The target is an ArsR/SmtB family transcription factor from Ezakiella, possibly a single domain of it.

Target sequence: MEEKYIFNEDTVYDFVEMLKALADSSRLKIIHALMDGTLCVSDISEKTGLGQSLVSHHLSILRAVRAVKPRREGKNIFYTIDDDHVKDIFVKGMNHVSHK

Starting nanobody, numbered sequentially along the chain: QVQLQESGGGLVQAGGSLRLSCAASERLDDIFAVGWFRQAPGREREFLAQIWLDDDSTYYAESVKDRTTISRDNAKNTVYLEMNNLNADDTGIYFCAAQREPEGLSASGYKYWGQGTQVTVSS

Predicted structure:
């Protein structure tokens, strides 16, 4: 149990903030859109049906908890899921509630 | 190596506002984000707000987001915190801090710290 993770006030704080960031249907739709690769705000907006300013707002929340990360290419900013741990949390969570 | 200095603290009336400055001793070129924390007596440091220096995007703790603004002066390496509608629970030492790499929102993720500035809210 303790062998695979660090448990202290700071890691608990960071994990709570990550869970709060994921506890939103719009942000889960954004994560879902990014599961297949890197997208800019306009592509995310199109795939999710969310307005671009709302997508940008949610991306800043997800970035703060390291669920997504940006990459600047010229004038464009692209986003990807931060790492495989975040993908695993999303997939395991969705599978759990699907109970299959 | 980078040194941070807060200013703008002091005595403020309840319902009033604060505006704090965080001046860097050198350019913030290698800094990923600057954040503001506060510490009430006997309490741990509490995250308030963060600004990413690459694009000036911002993030706020839920408890203060409705009355707080973090910003940066494009001409200088100074980050600001404004907070409105202060109450007694806002009393404490306010710190700015910097991250070189994305390390989370908790205080342990910030490597460079100012010495803090006292803010006291009187009723």
């Amino acid at each position: 149990m303790e062998e695979k993770y660090i448990f202290n006030e700071d890691t608990v704080y960071d994990f709570v903030e990550m869970l709060k960031a994921l506890a939103d249907s719009s942000r889960l739709k954004i994560i879902h859109a990014l599961m297949d690769g890197t997208l800019c705000v306009s592509d995310i907006s199109e795939k999710t049906g969310l307005g671009q300013s709302l997508v940008s707002h949610h991306l800043s929340i997800l970035r703060a908890v390291r669920a997504v990360k940006p990459r600047r290419e010229g004038k464009n900013i692209f986003y990807t899921i931060d790492d495989d741990h975040v993908k695993d949390i999303f997939v395991k969570g969705m599978n759990h509630v699907s109970h299959k | 190596q980078v040194q941070l200095q807060e200013s703008g603290g002091g005595l403020v009336q309840a319902g009033g506002s604060l505006r704090l400055s965080c001046a860097a001793s050198e350019r913030l070129d290698d800094i990923f984000a600057v954040g503001w924390f506060r510490q009430a007596p006997g309490r741990e440091r509490e995250f308030l707000a963060q600004i990413w220096l690459d694009d000036d995007s911002t993030y706020y703790a839920e408890s203060v987001k409705d009355r707080t603004t973090i910003s940066r002066d494009n001409a200088k390496n100074t980050v600001y915190l404004e907070m409105n509608n202060l109450n007694a629970d806002d009393t404490g030492i306010y710190f700015c801090a910097a991250q070189r790499e994305p390390e989370g929102l908790s205080a342990s993720g910030y490597k460079y710290w100012g010495q803090g500035t006292q803010v006291t809210v009187s009723s």

All structures and effects on binding described here were inferred by computation, and none was observed experimentally.

## Round 1: Phe32Tyr

Phe32Tyr, in the nanobody's CDR1, was predicted to strengthen binding. The starting design could not be placed on the target with confidence, so the phenylalanine had no reliable contacts to compare. In the variant, Tyr32 formed a hydrogen bond with the target's Arg63.

Tyrosine keeps the aromatic ring and adds a hydroxyl that can accept a hydrogen bond from arginine. That small polar addition plausibly helped settle the nanobody in one position. The edit was kept, and this variant became the parent, the design on which further edits were made.

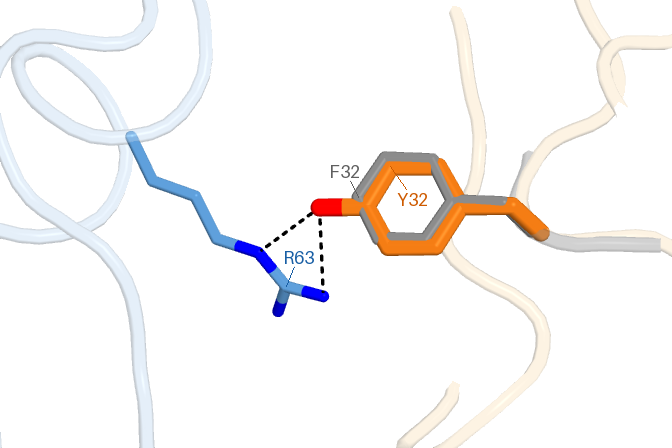
Phe32Tyr beside the target's Arg63, with the old side chain in gray, the new one in orange and target residues in blue. Each close-up shows one of several predicted models, with close polar atoms joined by dashes; the text goes by what most predictions agree on, which may be fewer bonds.

## Round 2: Tyr59Met

The CDR2 edit Tyr59Met was predicted to weaken binding sharply. In the parent, Tyr59 lay against Ile61 and Ala64 on a target helix, whereas the methionine variant had no dependable binding position.

Methionine is hydrophobic enough for such neighbours, but it is flexible and lacks a broad, flat face. Greasiness alone was apparently insufficient here, and the shape of the ring may have mattered. Tyr59 stayed.

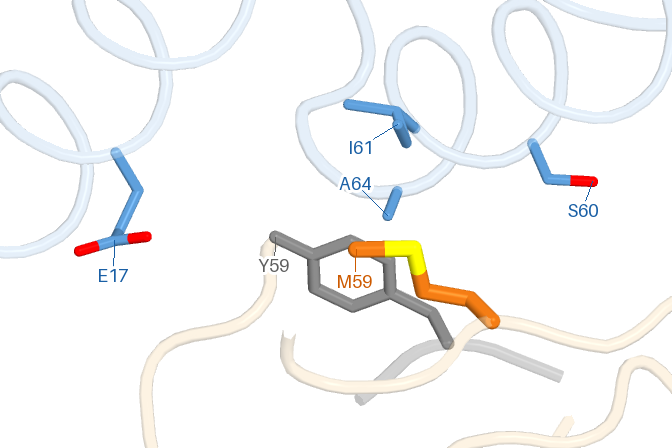
Tyr59Met with the target's Glu17, Ser60, Ile61 and Ala64.

## Round 3: Pro102Phe

Weaker binding was predicted for Pro102Phe, in CDR3. Pro102 had rested against the target's Arg66 and hydrogen-bonded to it through the backbone. With phenylalanine, the nanobody's placement became uncertain.

An aromatic ring can stack on arginine, but this swap also added bulk and removed proline's restraint on the backbone. Either could have disturbed the loop, and the edit was dropped.

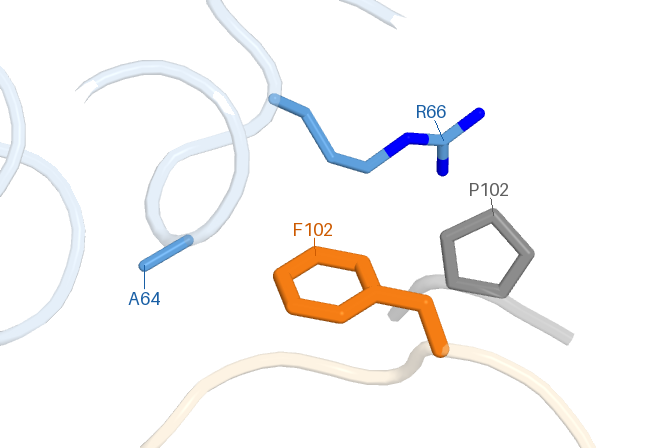
Pro102Phe near Ala64 and Arg66 of the target.

## Round 4: Glu103Tyr

Glu103Tyr, at the next CDR3 position, left predicted binding essentially unchanged. The glutamate had only grazed the target's Asp14 and Arg66, while Tyr103 made a backbone hydrogen bond to Arg66.

That bond did not use the tyrosine ring or its hydroxyl. Exchanging an acid for a large aromatic with so little effect suggested that neither side chain contributed much. The parent was retained.

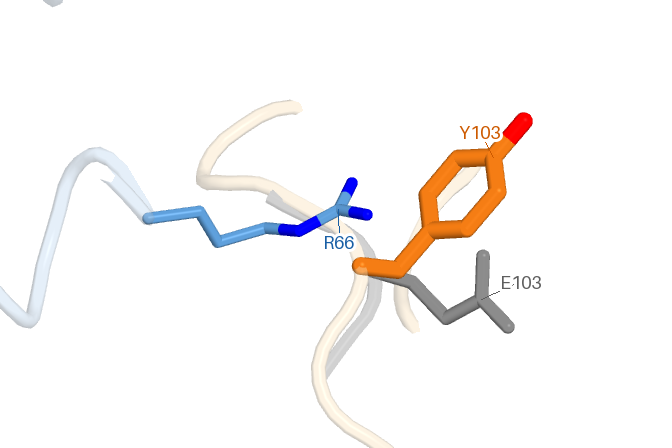
Glu103Tyr alongside the target's Arg66.

## Round 5: Gly104Glu

Gly104Glu, also in CDR3, was predicted to weaken binding severely. Gly104 had sat at the edge of contact with the target's Asp14 and Arg66, and the variant yielded no trustworthy complex.

Glutamate might in principle have paired with Arg66, but it would also have brought a negative charge close to Asp14. Repulsion was a plausible cause, though it could not be confirmed without a reliable structure. The glycine remained.

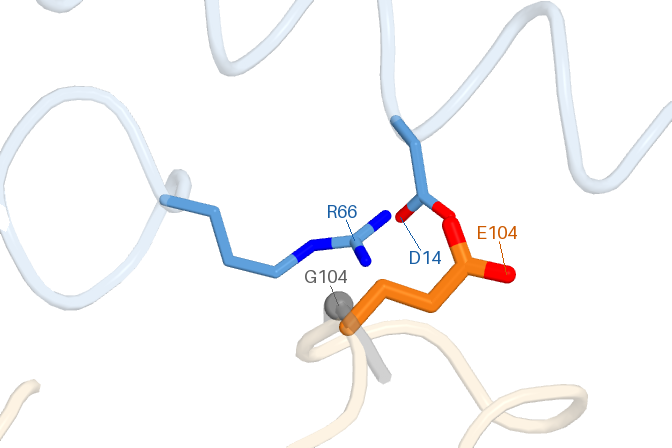
Gly104Glu laid onto the parent's pose, with the target's Asp14 and Arg66.

## Round 6: Trp52Phe

In CDR2, Trp52Phe was predicted to strengthen binding. The tryptophan had touched the target's Ser60, Arg63 and Ala64, and the smaller phenylalanine kept Arg63 and Ala64 while giving up Ser60. Contacts also appeared elsewhere: the nanobody's Tyr32 settled against Arg63, its framework residue Phe47 met the target's Tyr13, and its Asp54 formed a salt bridge with the target's Arg72.

A compact, nonpolar ring suits the methyl group of alanine and the hydrocarbon stem of arginine. Trimming the side chain probably let the surrounding surfaces fit together better. The new parent was Phe32Tyr/Trp52Phe.

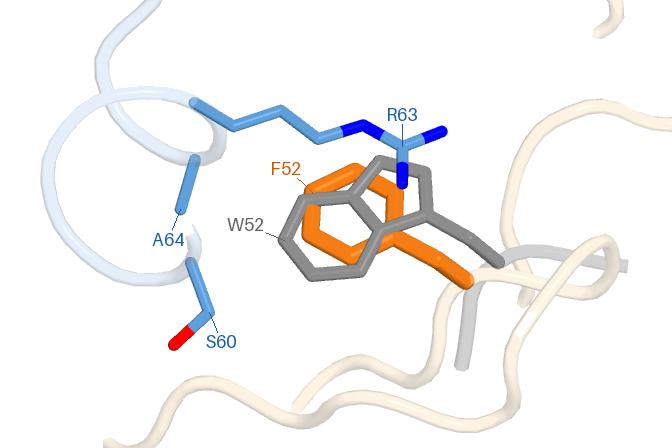
Trp52Phe with Ser60, Arg63 and Ala64 of the target.

## Round 7: Tyr59Gly

A large loss of binding was predicted for Tyr59Gly. In this parent, Tyr59 hydrogen-bonded to the target's Glu17 as well as covering Ile61 and Ala64. The glycine variant could not be positioned reliably.

Glycine has no side chain to supply either interaction, and it also loosens the backbone. Together with the methionine result, this pointed to Tyr59 as an anchor of the interface. The edit was discarded.

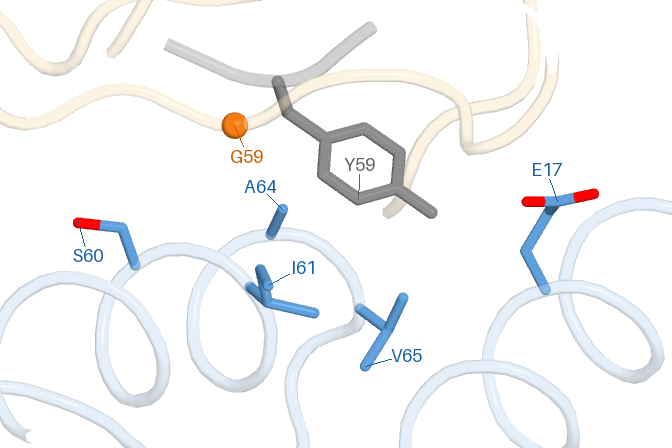
Tyr59Gly among the target's Glu17, Ser60, Ile61, Ala64 and Val65.

## Round 8: Phe52Tyr

Phe52Tyr was predicted to weaken binding. Phe52 had packed against the target's Arg63 and Ala64. Tyr52 stayed on Arg63 but exchanged the Ala64 packing for a hydrogen bond to that residue's backbone. Meanwhile, the nanobody's Phe47 lost contact with the target's Tyr13, and its Pro102 lost the backbone bond to Arg66.

Making room for the hydroxyl may have shifted the nanobody at a cost greater than the new bond repaid. Both tryptophan and tyrosine are larger and more polar than phenylalanine, which suggested a snug, nonpolar site. Phe52 was kept.

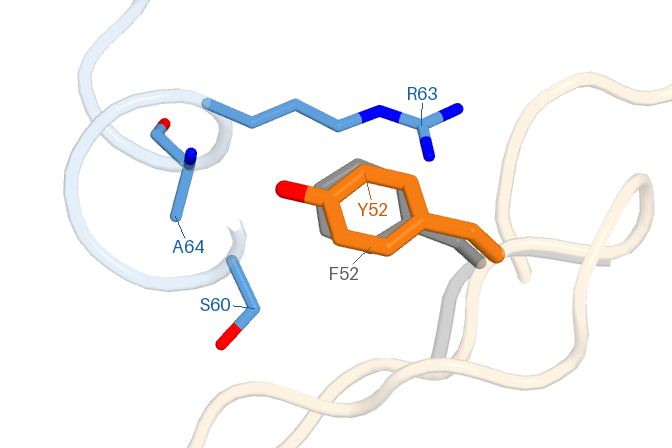
Phe52Tyr next to the target's Ser60, Arg63 and Ala64.

## Round 9: Ser106Arg

Predicted binding weakened with Ser106Arg, in CDR3. The serine had touched the target's Asp10 and hydrogen-bonded to Asp14 through both side chain and backbone. Arginine replaced those bonds with salt bridges to Asp10 and Asp14, and packed against these residues and Tyr13.

The rest of the interface rearranged too. The nanobody's Asp54 and Thr58 gained backbone hydrogen bonds to the target's Arg72 and Ser60, respectively, and its Asp55 reached Ile77. However, Phe47 left the target's Tyr13, Tyr59 lost its bond to Glu17, and Leu105 lost its backbone bond to Asp14.

A positive charge looked well matched to this acidic helix, but the long side chain seems to have displaced the close contacts that serine allowed. The parent kept Ser106.

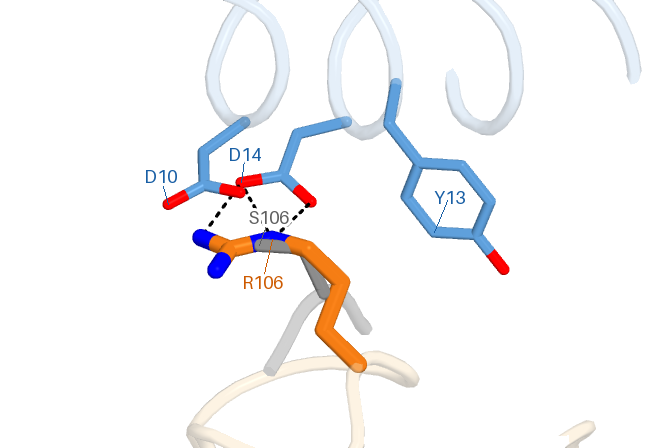
Ser106Arg with the target's Asp10, Tyr13 and Asp14.

## Round 10: Tyr59Glu

Tyr59Glu was predicted to weaken binding drastically. Tyrosine's hydrogen bond to the target's Glu17 and its packing on Ile61 and Ala64 gave way to a complex with no well-defined arrangement.

Glutamate would have put a charge on a hydrophobic patch and close to another acid. Since uncharged methionine and glycine also fared badly, however, the simplest shared explanation was loss of the tyrosine itself. The edit was not carried forward.

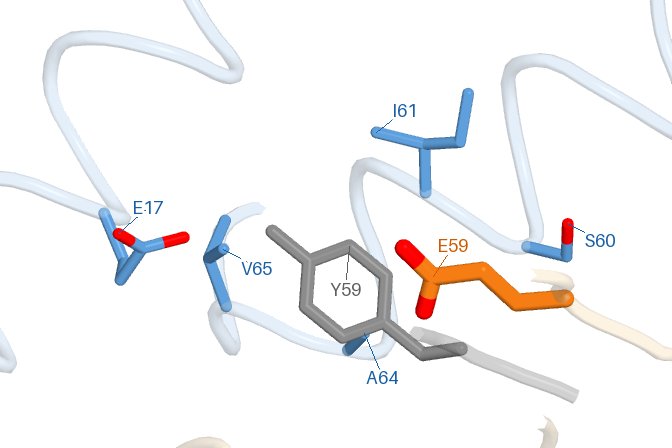
Tyr59Glu facing Glu17, Ser60, Ile61, Ala64 and Val65 of the target.

## Round 11: Ser57His

The CDR2 edit Ser57His made no appreciable difference to predicted binding. Ser57 had made only glancing contact with the target's Ser60 and Arg63, whereas histidine lay against the target's Ser56 and Ser60. The backbone bond from the nanobody's Pro102 to Arg66 disappeared.

There was evidently room for a ring, but resting it on small polar residues probably offered little reward. The parent was unchanged.

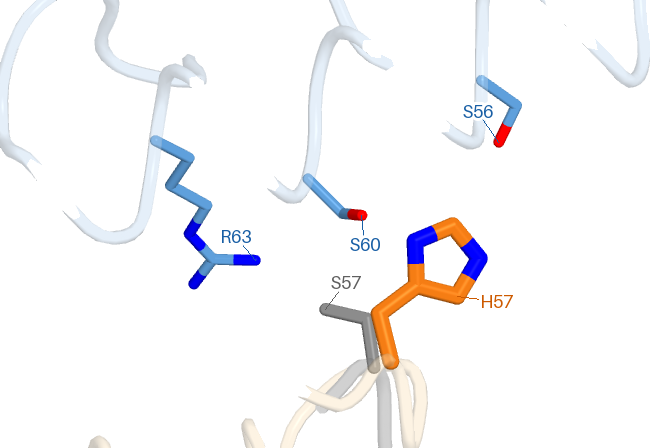
Ser57His beside the target's Ser56, Ser60 and Arg63.

## Round 12: Leu105Asp

With Leu105Asp, in CDR3, binding was predicted to become much weaker. Leu105 had packed against the target's Glu17 and Ala64 while its backbone hydrogen-bonded to Asp14. No credible placement emerged for the aspartate variant.

Leucine can cover alanine and the hydrocarbon part of a glutamate side chain. Aspartate would have removed that cover and added negative charge near Asp14 and Glu17, and both effects were probably harmful. Leu105 stayed in place.

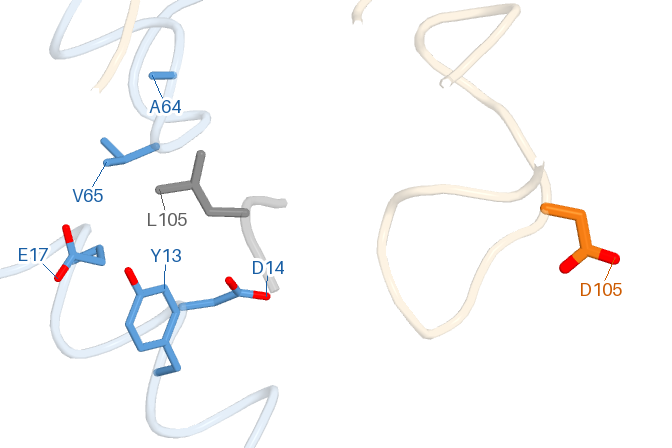
Leu105Asp laid onto the parent's pose, with the target's Tyr13, Asp14, Glu17, Ala64 and Val65.

## Round 13: Gly104Glu

Gly104Glu, now made on the Phe32Tyr/Trp52Phe parent, was again predicted to weaken binding greatly. As before, the glycine had only skimmed the target's Asp14 and Arg66, and the variant's position was unresolved.

The improved CDR2 did not rescue this edit, consistent with a local problem such as repulsion from Asp14. It was set aside again.

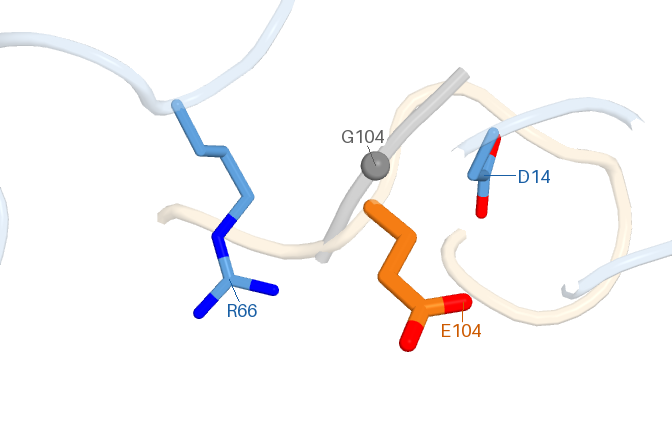
Gly104Glu superimposed on the parent's pose near Asp14 and Arg66 of the target.

## Round 14: Pro102Val

Pro102Val was predicted to weaken binding. Valine packed against the target's Arg66 but lacked the backbone hydrogen bond that proline had made to it. Farther away, the nanobody's Asp54 lost its salt bridge to the target's Arg72.

Valine is close to proline in size, so bulk alone was unlikely to explain why both replacements at this position did worse. A better inference was that proline held CDR3 in a useful shape. Pro102 was retained.

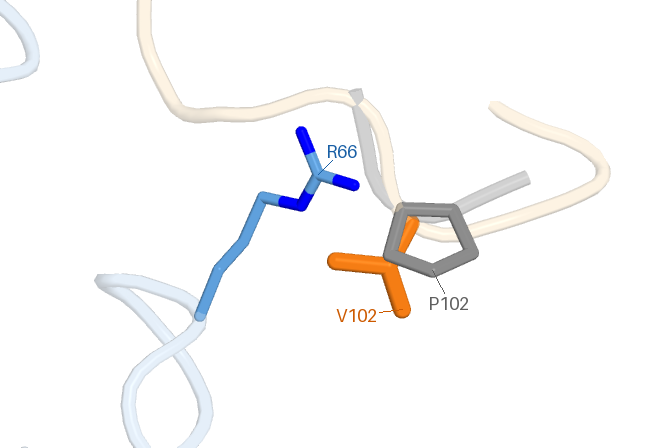
Pro102Val against the target's Arg66.

## Round 15: Gly104His

Binding was predicted to stay about the same with Gly104His. Where glycine had hardly reached the target's Asp14 and Arg66, histidine packed against both and hydrogen-bonded to Arg66. The nanobody's Pro102 lost its own backbone bond to Arg66, so the gains may have been offset.

Position 104 could therefore accommodate a sizeable, mostly neutral side chain. This made charge a likelier explanation than size for the glutamate results. With no advantage predicted, the edit was not adopted.

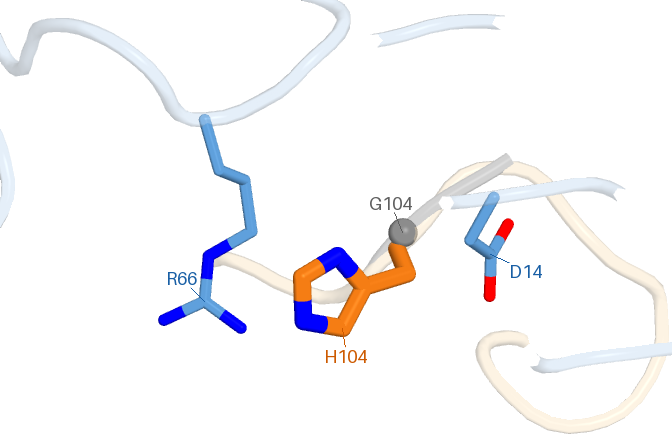
Gly104His with Asp14 and Arg66 of the target.

## Round 16: Asp54Asn

For Asp54Asn, in CDR2, the prediction was weaker binding. Asp54 had formed salt bridges with the target's Arg63 and Arg72, while asparagine managed only a hydrogen bond to Arg63. The nanobody's Pro102 also lost its backbone bond to Arg66.

Asparagine has nearly the shape of aspartate without the charge, so the comparison suggested that this basic patch needed a negative partner. Asp54 remained.

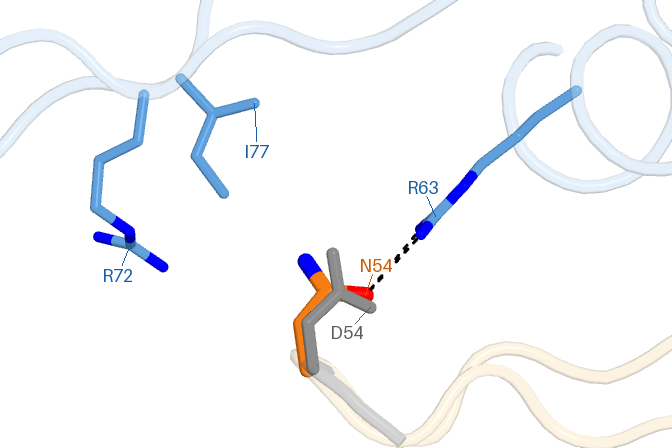
Asp54Asn near the target's Arg63, Arg72 and Ile77.

## Round 17: Glu103Pro

Glu103Pro was predicted to strengthen binding. The glutamate had been in marginal contact with the target's Asp14 and Arg66, and proline merely brushed Arg66. Along the loop, the nanobody's Ser108 gained a backbone hydrogen bond to the target's Asp10, while Pro102 lost its bond to Arg66.

Proline's own contacts did not explain the gain. Tyrosine had also removed the charge here without benefit, albeit in an earlier parent, so stiffening of CDR3 was the more plausible cause. The result also showed that the Pro102 hydrogen bond was dispensable in the model. Phe32Tyr/Trp52Phe/Glu103Pro became the parent.

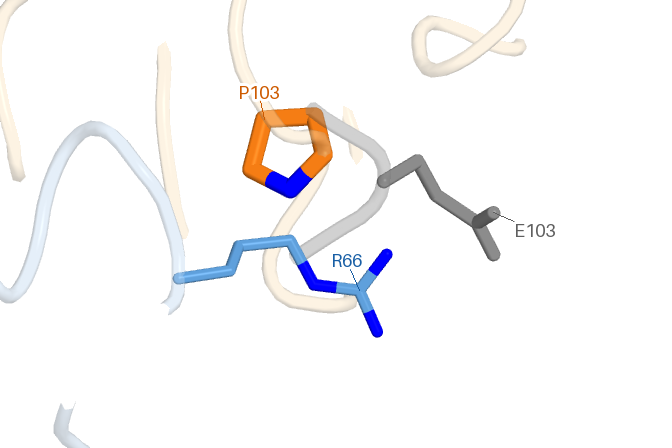
Glu103Pro beside the target's Arg66.

## Round 18: Asp54Asn

Repeated on the new parent, Asp54Asn was predicted to weaken binding by a wide margin. Here Asp54 had packed against the target's Arg72 in addition to forming salt bridges with it and Arg63. Asparagine again kept only a hydrogen bond to Arg63.

The larger penalty may have reflected this closer engagement with Arg72. The edit was rejected.

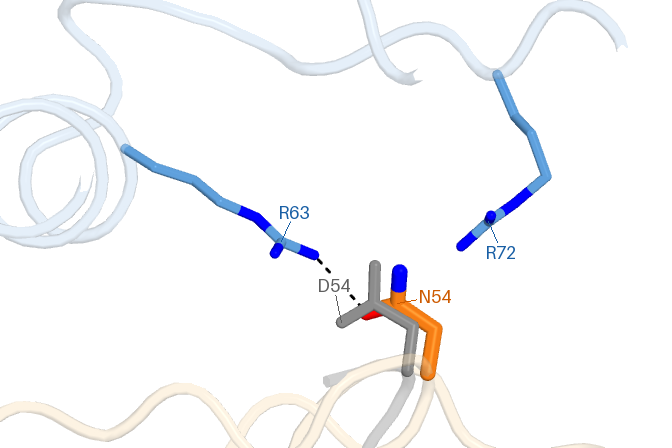
Asp54Asn with Arg63 and Arg72 of the target.

## The resulting design

The best design was Phe32Tyr/Trp52Phe/Glu103Pro. It was predicted to bind far more strongly than the starting nanobody, although confidence in its modelled interface was only moderate.

Final sequence: QVQLQESGGGLVQAGGSLRLSCAASERLDDIYAVGWFRQAPGREREFLAQIFLDDDSTYYAESVKDRTTISRDNAKNTVYLEMNNLNADDTGIYFCAAQREPPGLSASGYKYWGQGTQVTVSS

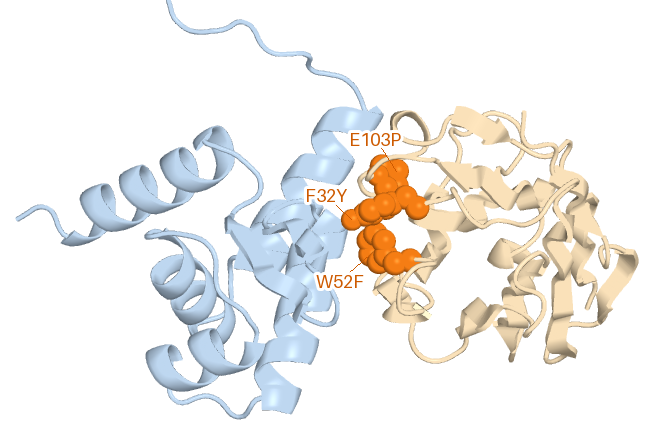
The whole final complex, with the target in pale blue, the nanobody in pale orange and the side chains that differ from the start as orange spheres.

## What the predictions favored

At the target's Arg63 and Arg72, the predictions favored negative charge and hydrogen-bond acceptors. The nanobody's Asp54 bridged both arginines, while its Asp55 paired with Arg63 and its Tyr32 both hydrogen-bonded to and packed against Arg63. Around the target's Ile61 and Ala64, they favored well-fitted aromatics: phenylalanine at nanobody position 52, and tyrosine at 59, which also reached the target's Glu17.

Along the target helix bearing Asp10, Tyr13, Asp14 and Glu17, the preferred pattern combined hydrophobic cover with close hydrogen bonds. The nanobody's Leu105 packed on Tyr13, Glu17 and Ala64, with framework Phe47 also on Tyr13. Its small Ser106 and the backbone of Leu105 bonded to Asp14, and the backbone of Ser108 bonded to Asp10. Prolines were favored at 102 and 103, probably for loop shape. Framework Glu44 remained near the target's like-charged Glu9, a possible liability that was not tested.

On the nanobody, the predictions argued against acids at 104 or 105, rings larger than phenylalanine at 52, arginine at 106, neutralizing Asp54, and replacing Tyr59 or Pro102. Added contacts at 57 and 104 brought no predicted benefit, and new bonds at 52 and 106 did not make up for the contacts lost around them.